# Side-chain chemistry of a nanobody against an SbtR-like C-terminal domain

A site that mixes nonpolar helix surfaces with loops and charged side chains poses a problem of balance. A binder must cover the greasy parts without crowding them, and any polar group it buries needs a partner to replace the water it loses. Here the site belongs to an actinomycete transcriptional regulator, an SbtR-like C-terminal domain-containing protein, and the binder is a nanobody (VHH). All structures and outcomes below are computed predictions, and none comes from an experiment.

Target sequence, possibly one domain of the protein: MVESGIDAVAEAGPALGGSLPPGEALDRWIQRFAELLGTKRGLASALHSGDPAFAGLPDYFTSRLGPALEALLDAARADGAVRGDVDAEEVLHAITVLCRPVPGRGPEYNRRVVGVFVDGLRTRR

Starting nanobody: QVQLQESGGGLVQPGGSLRLSCIASGRIDDILIMGWFRQVPGKERTFVSGIILDFDAPYYVNSVKGRFTISRDRAKNTVYLQMNSLKPEDTAVYYCAAYDQYEGSIYWGQGTQVTVSS

In silico complex, binder last:
């Protein structure tokens, strides 16, 4: 069976969670999601367009990626690695906004900004 | 700069099946999503199914989930909609659509009629 890039990101959640400390697993997963969005620069914009042509697309992304992110985020919170006041839906939304193309910048810029956001999730201990 | 040609519509009894095809031509390298919409006379065009081409990631409106399957043949630049367990409420003109990721333009086909009646 050929897996889609979205399916690969969804399935990376359990693999990362099983092999890395929870905060690191969350970080790596979020970067993989950002890389997926960067491979098709218009995808993040389509998710936020509000155009009826994409009416099912946000729900599709939430249903496919939400469970993986929620599990990683829950584990990271339980480990004390990240703040407790942000949920998976908010994180997904933030990542898709941060991955929208910026004129004059490439996808590495978006990944850097996503990295700053992830640092903001971490608890200072 | 993108041309879409649908085919496969027709008349079918409730419970029947049809397969729609949409062939894309022209400047197709930047198409992100192809999909199907349908329109009943006097109403707005509504979303049915879409596929994110590079990921082969299908998605559907809830009313057709489990009955319709979208797929693509990359070599032929063709997207298919397999429509099973058809109901009278599926009667509509079905339009193929393509979304260009750089210009943000949506291209439409001419439509193919699907009629489900006894």
């Amino acid at each position: 069976m050929v897996e889609s890039g979205i399916d690969a990101v969804a399935e990376a959640g359990p693999a990362l969670g099983g092999s890395l400390p929870p905060g690191e697993a969350l970080d790596r997963w979020i970067q993989r999601f950002a890389e997926l969005l960067g491979t098709k620069r218009g995808l993040a914009s389509a998710l936020h367009s509000g155009d009826p042509a994409f009416a099912g697309l946000p729900d599709y992304f939430t249903s496919r990626l939400g469970p993986a992110l929620e599990a990683l985020l829950d584990a990271a919170r339980a480990d004390g690695a990240v703040r407790g006041d942000v949920d998976a839906e908010e994180v997904l939304h933030a990542i898709t906004v941060l991955c929208r193309p910026v004129p004059g910048r490439g996808p590495e810029y978006n990944r850097r900004v996503v990295g700053v956001f992830v640092d903001g999730l971490r608890t200072r201990r | 700069q993108v041309q879409l040609q649908e085919s496969g519509g027709g008349l079918v009894q409730p419970g029947g099946s049809l397969r729609l095809s949409c062939i894309a031509s022209g400047r197709i390298d930047d198409i992100l999503i192809m999909g199907w919409f349908r329109q009943v006379p006097g109403k707005e065009r509504t979303f049915v199914s879409g596929i994110i081409l590079d990921f082969d990631a299908p998605y559907y409106v809830n009313s057709v989930k489990g009955r319709f399957t979208i797929s693509r043949d990359r070599a032929k630049n063709t997207v298919y909609l397999q429509m099973n367990s058809l109901k009278p409420e599926d009667t509509a003109v079905y339009y193929c659509a393509a979304y260009d990721q750089y210009e943000g333009s949506i291209y439409w086909g001419q439509g193919t009629q699907v009629t489900v009646s006894s």

Numbering is sequential along each chain and follows no antibody scheme. Substitutions are always in the binder. Each mutant is built from and compared with the current lead, initially the starting nanobody.

## 1. L32I/I33S/Y99E

L32I/I33S/Y99E is expected to hurt binding. In the current lead, L32 of CDR1 rests against target K40 and L43, while its neighbor I33 and Y99 of CDR3 both meet target F54. The mutant cannot be placed reliably on the target. A hydroxyl and a carboxylate are probably poor partners for a phenyl ring, although the altered branching at position 32 may also contribute.

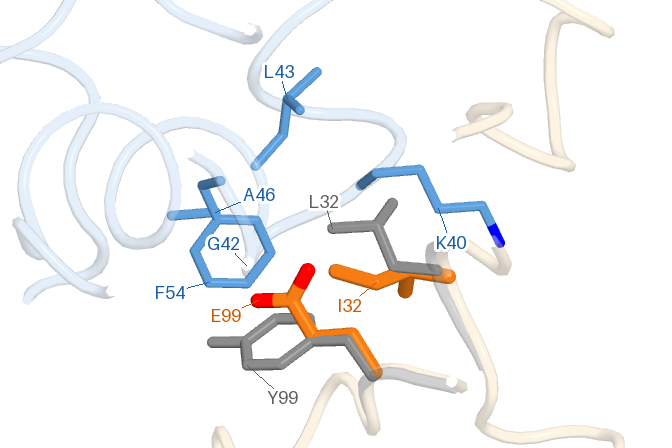
Y99E and L32I, overlaid on the earlier design's pose near target K40, L43 and F54, with old side chains gray, new ones orange and target residues blue. Dashes in these pictures mark polar contacts in a single prediction; the text follows the consensus of the predictions, so the two can differ.

## 2. D30E/P58A

The pair D30E/P58A is expected to help, and it becomes the current lead. Position 30 in CDR1 has no lasting contact with either acid, and position 58 in CDR2 only grazes target Y60 before and after. Elsewhere, binder I106 gains a contact with target D51. Removing proline might let CDR2 settle differently, but the contacts offer no clear explanation.

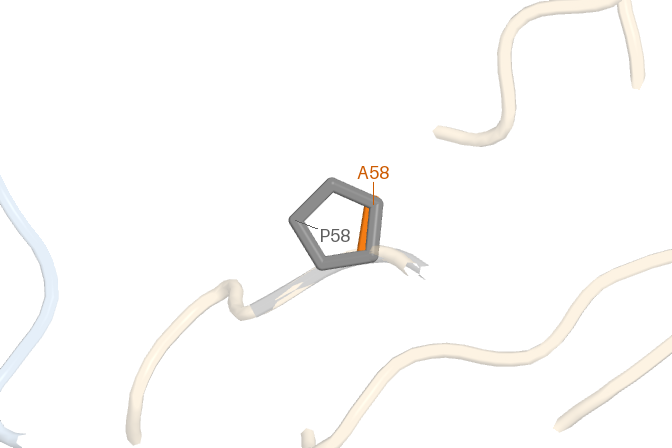
P58A in close-up, with no target residue near enough to be drawn.

## 3. I33R/I52W/A58V

With I33R/I52W/A58V, the changes are expected to hurt badly. Binder I33 normally lies against target F54, I52 of CDR2 against target L57 and F61, and A58 just brushes target Y60. No trustworthy arrangement of the mutant complex emerges. Arginine brings charge to a nonpolar surface and tryptophan needs far more room than isoleucine, so either could be responsible, and valine is not cleared.

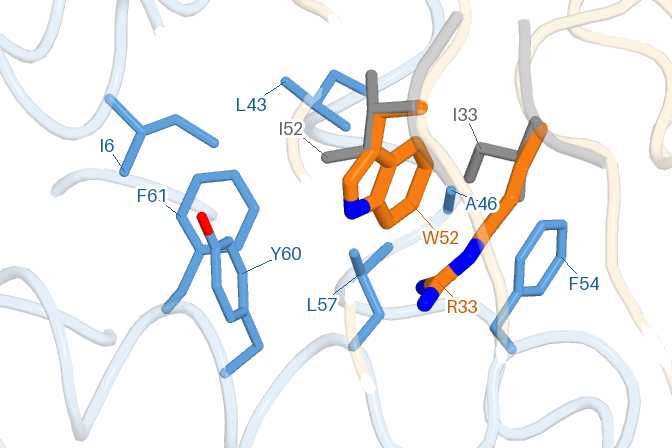
I52W and I33R, overlaid on the earlier design's pose among target L43, F54, L57, Y60 and F61.

## 4. D54L/F55W/I106W

D54L/F55W/I106W is expected to hurt severely. In CDR2, D54 forms a salt bridge with target K40, and F55 nestles against target I6, L36 and L43. I106 of CDR3 touches target D51, A53 and F54. The mutant's position is uncertain, so its contacts cannot be read. Leucine cannot pair with the lysine's charge, and the tryptophans may be too large, but these effects are not separated.

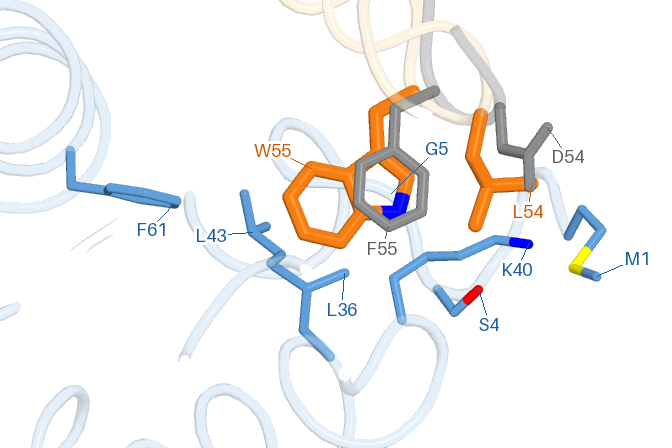
F55W and D54L beside target L36, K40, L43 and F61.

## 5. D54E/Y99W

Although chemically conservative, D54E/Y99W is expected to hurt. Binder E54 keeps the salt bridge to target K40, and W99 meets target F54 as the tyrosine did. Since the partners are unchanged, the contacts do not explain the loss. The longer acid or the larger ring may simply fit less comfortably.

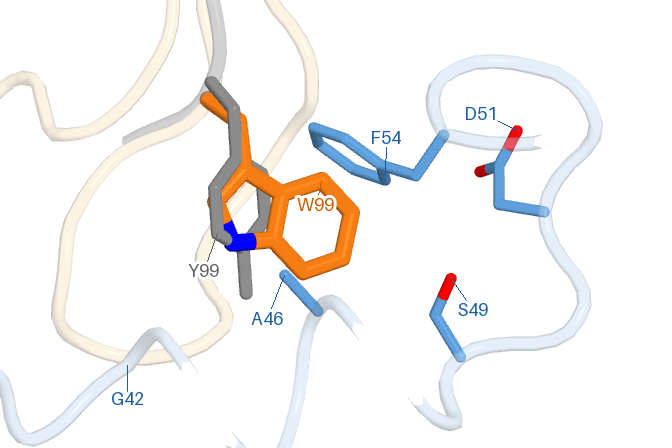
Y99W near target G42, A46, S49, D51 and F54.

## 6. Y99T/G104L/I106V

The CDR3 substitutions Y99T/G104L/I106V are expected to help, and all three are carried forward. Binder G104 has no steady contact, whereas L104 reaches target G42, S45, A46 and F54. The smaller T99 still touches target F54, and V106 keeps target A53 while giving up D51 and F54.

Nearby, binder I33 gains target L57 and binder Y102 gains target R41, although binder Q101 loses a hydrogen bond to the backbone of target G42. Plausibly, trimming positions 99 and 106 lets leucine cover a helix surface whose small residues allow a close approach. This mutant alone cannot apportion the credit.

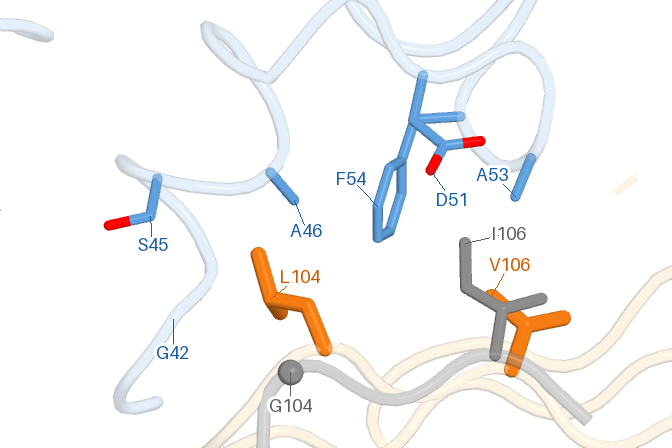
G104L and I106V with target G42, S45, A46, D51, A53 and F54.

## 7. D29S/E30D/L53V

D29S/E30D/L53V is expected to make little difference, so the current lead stays. None of these positions, in CDR1 and CDR2, holds a steady contact with the target before or after. The return to aspartate at position 30 hints that P58A mattered more in mutant 2, though the accompanying substitutions could mask an effect.

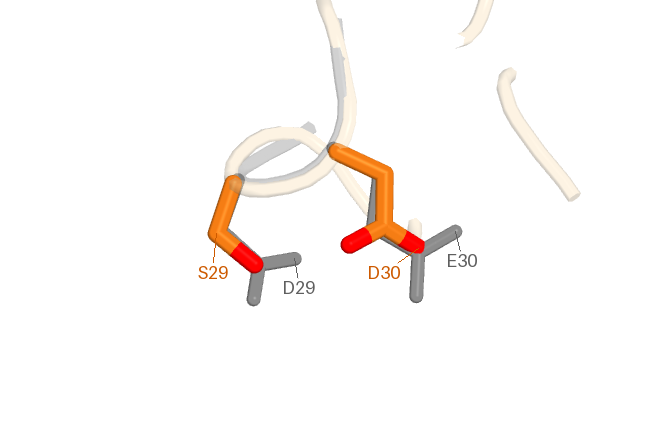
D29S and E30D, with no target residue close enough to appear.

## 8. F55H

On its own, F55H is expected to hurt greatly. The binder's phenylalanine lies against target I6, L36 and L43, all aliphatic, and with histidine no dependable binding mode is found. Imidazole is also a flat ring, but it is smaller and its nitrogens need hydrogen-bond partners. This patch therefore seems to require a nonpolar surface, which ring shape alone does not supply.

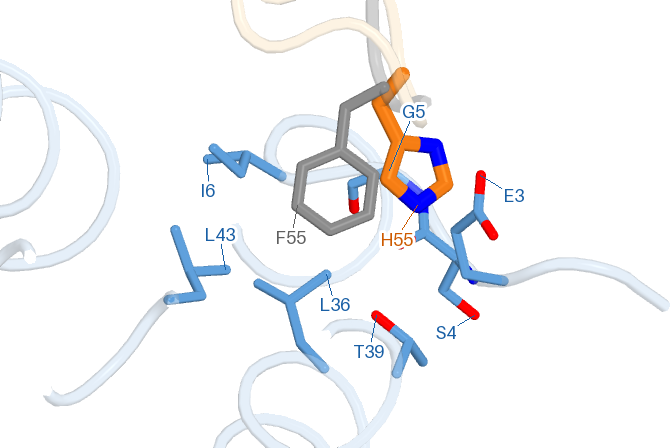
F55H, overlaid on the earlier design's pose near target I6, L36, T39 and L43.

## 9. L32N

The single substitution L32N is expected to hurt sharply. Binder L32 contacts target K40 and L43, and the asparagine mutant has no well-defined placement. The two side chains are similar in size and branching, which points to polarity as the cause. An amide probably pays for leaving water without gaining a partner on the target's leucine or the hydrocarbon stem of its lysine.

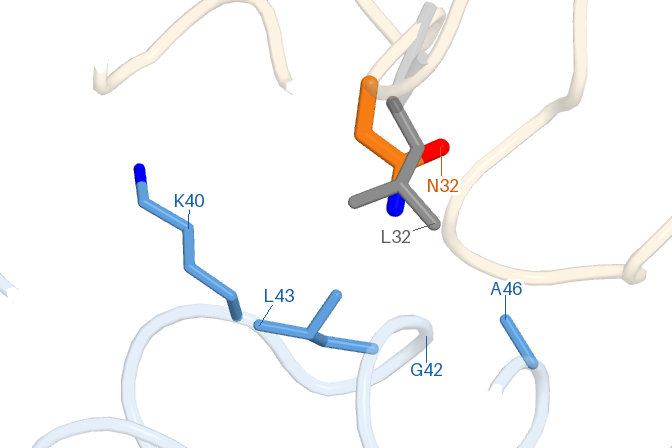
L32N beside target K40, G42, L43 and A46.

## 10. Q101E

Q101E is expected to help, and it joins the current lead. In CDR3, Q101 touches target K40. The glutamate keeps that contact, adds target R41 and forms a hydrogen bond with the R41 backbone. Because the shape hardly changes, the likely reason is the carboxylate, which suits a positively charged loop and accepts backbone hydrogen bonds well.

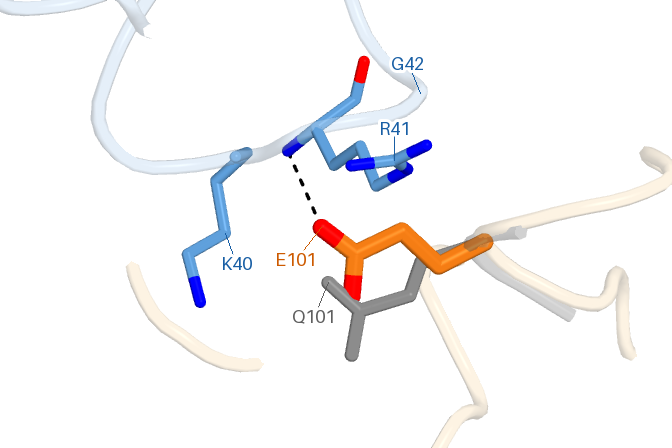
Q101E next to target K40, R41 and G42.

## 11. D54K/T99D/Y102D

Together, D54K/T99D/Y102D are expected to hurt heavily. The substitutions replace the binder's salt-bridge partner for target K40, a threonine against target F54, and a tyrosine against target R41. The resulting complex is too uncertain to interpret. Lysine would face a like charge and D99 would put an acid beside a phenyl ring, so any attraction between D102 and the arginine may be outweighed.

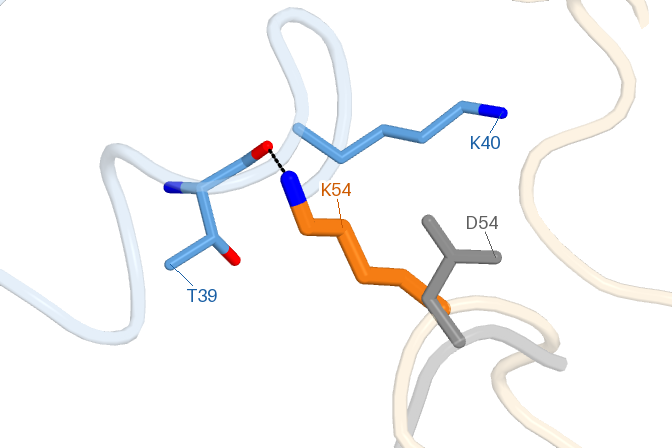
D54K with target T39 and K40.

## 12. Y59D/T99F/E101S

Y59D/T99F/E101S is expected to hurt by a wide margin. Y59 of CDR2 spreads over target G56, L57 and Y60, binder T99 touches target F54, and binder E101 engages target K40 and R41. The mutant finds no convincing position. It trades a broad ring for a short acid, adds bulk at 99 and removes a useful charge, any of which could explain the result.

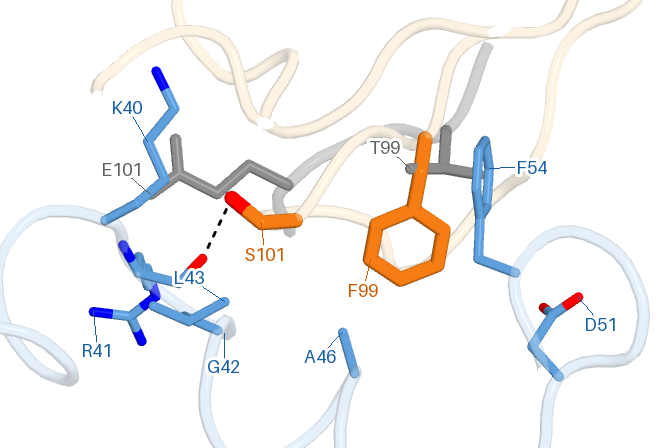
E101S and T99F near target K40, R41, G42, A46 and F54.

## 13. T99Y

Restoring the original residue with T99Y is expected to hurt. The tyrosine keeps target F54 and adds A46, and binder F37 gains target P52. However, binder L104 loses both A46 and F54. Positions 99 and 104 appear to compete for the same surface, so threonine is favored when the leucine is present, probably because it leaves room.

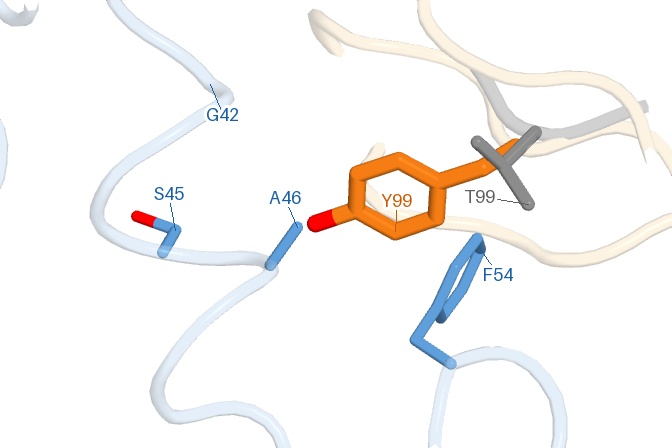
T99Y beside target G42, S45, A46 and F54.

## 14. D56G/D100N/E103T

D56G/D100N/E103T is expected to help, and all three substitutions are kept. D56 of CDR2 only skims target S4, and glycine makes no steady contact. Neither do CDR3 positions 100 and 103, before or after. The contacts thus leave the gain unexplained, though shedding acids that lack a charged partner, or changing loop flexibility, could contribute.

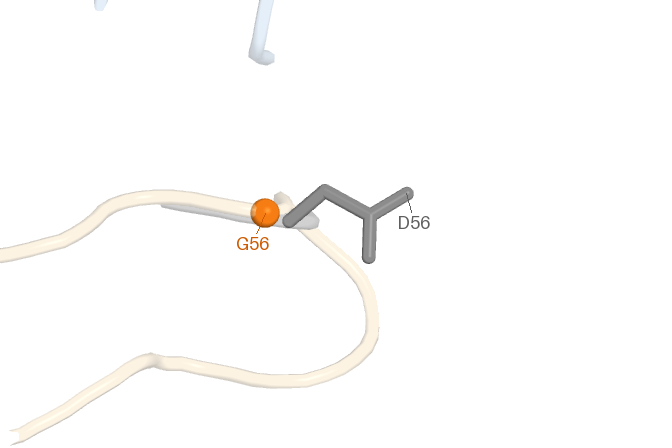
D56G, with no target residue within drawing range.

## 15. F55Q/L104T

Combined, F55Q/L104T is expected to hurt drastically. Binder F55 now contacts target I6, L36, K40 and L43, while L104 covers target S45, A46 and F54. The mutant has no credible docked structure. Both substitutions exchange hydrocarbon for polar groups. The outcome echoes F55H, but the share due to L104T is unknown.

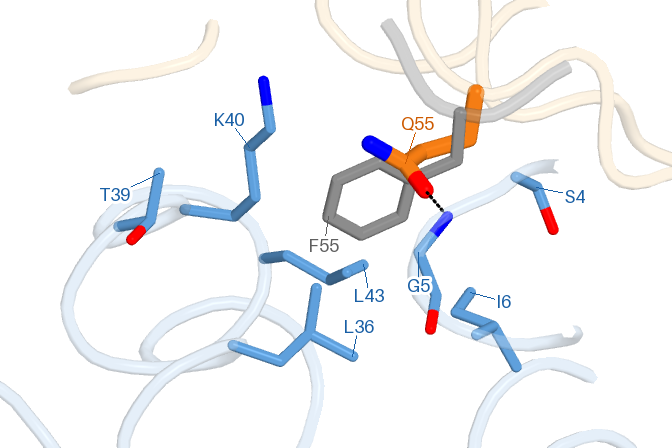
F55Q among target I6, L36, T39, K40 and L43.

## The final design and what the target favors

Mutant 14 is the best design overall. It carries D30E/D56G/P58A/Y99T/D100N/Q101E/E103T/G104L/I106V, has a confidently modelled interface, and is predicted to bind far better than the starting nanobody.

Final nanobody: QVQLQESGGGLVQPGGSLRLSCIASGRIDEILIMGWFRQVPGKERTFVSGIILDFGAAYYVNSVKGRFTISRDRAKNTVYLQMNSLKPEDTAVYYCAATNEYTLSVYWGQGTQVTVSS

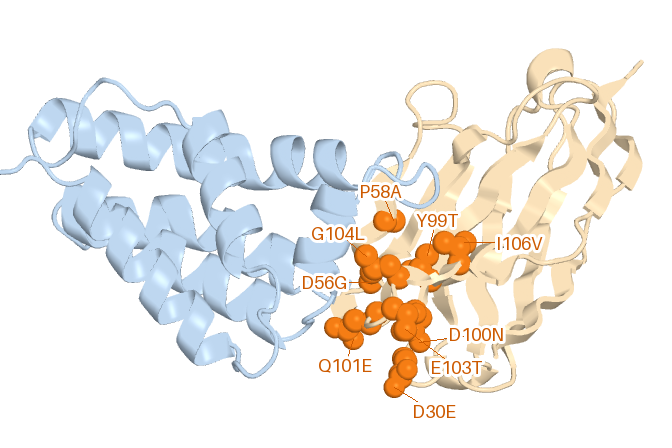
The whole final complex, with the target pale blue, the binder pale orange and side chains that differ from the start shown as orange spheres.

The predictions favor a nonpolar core, most clearly binder F55 against target I6, L36 and L43, and binder L32 against target K40 and L43. Binder I33, I52, A57 and Y59 extend it over target F54, L57, Y60 and F61, though none is tested alone. Framework F37 and F47, with V106 of CDR3, cover target A53 to G56. Beside target A46 and F54, the preferred pairing is a leucine at binder position 104 with a small threonine at 99.

Acids are favored where they meet the target's basic loop. In the final model, binder D54 and E101 both form salt bridges with target K40, and E101 also hydrogen-bonds to the backbone of target R41 and G42. The acids at binder positions 56, 100 and 103 appear dispensable. The predictions argue against polar side chains at 32 or 55 and a bulky ring at 99 alongside L104. Less directly, they discourage tryptophan in the core, charges against target F54, and loss of the acids that face target K40.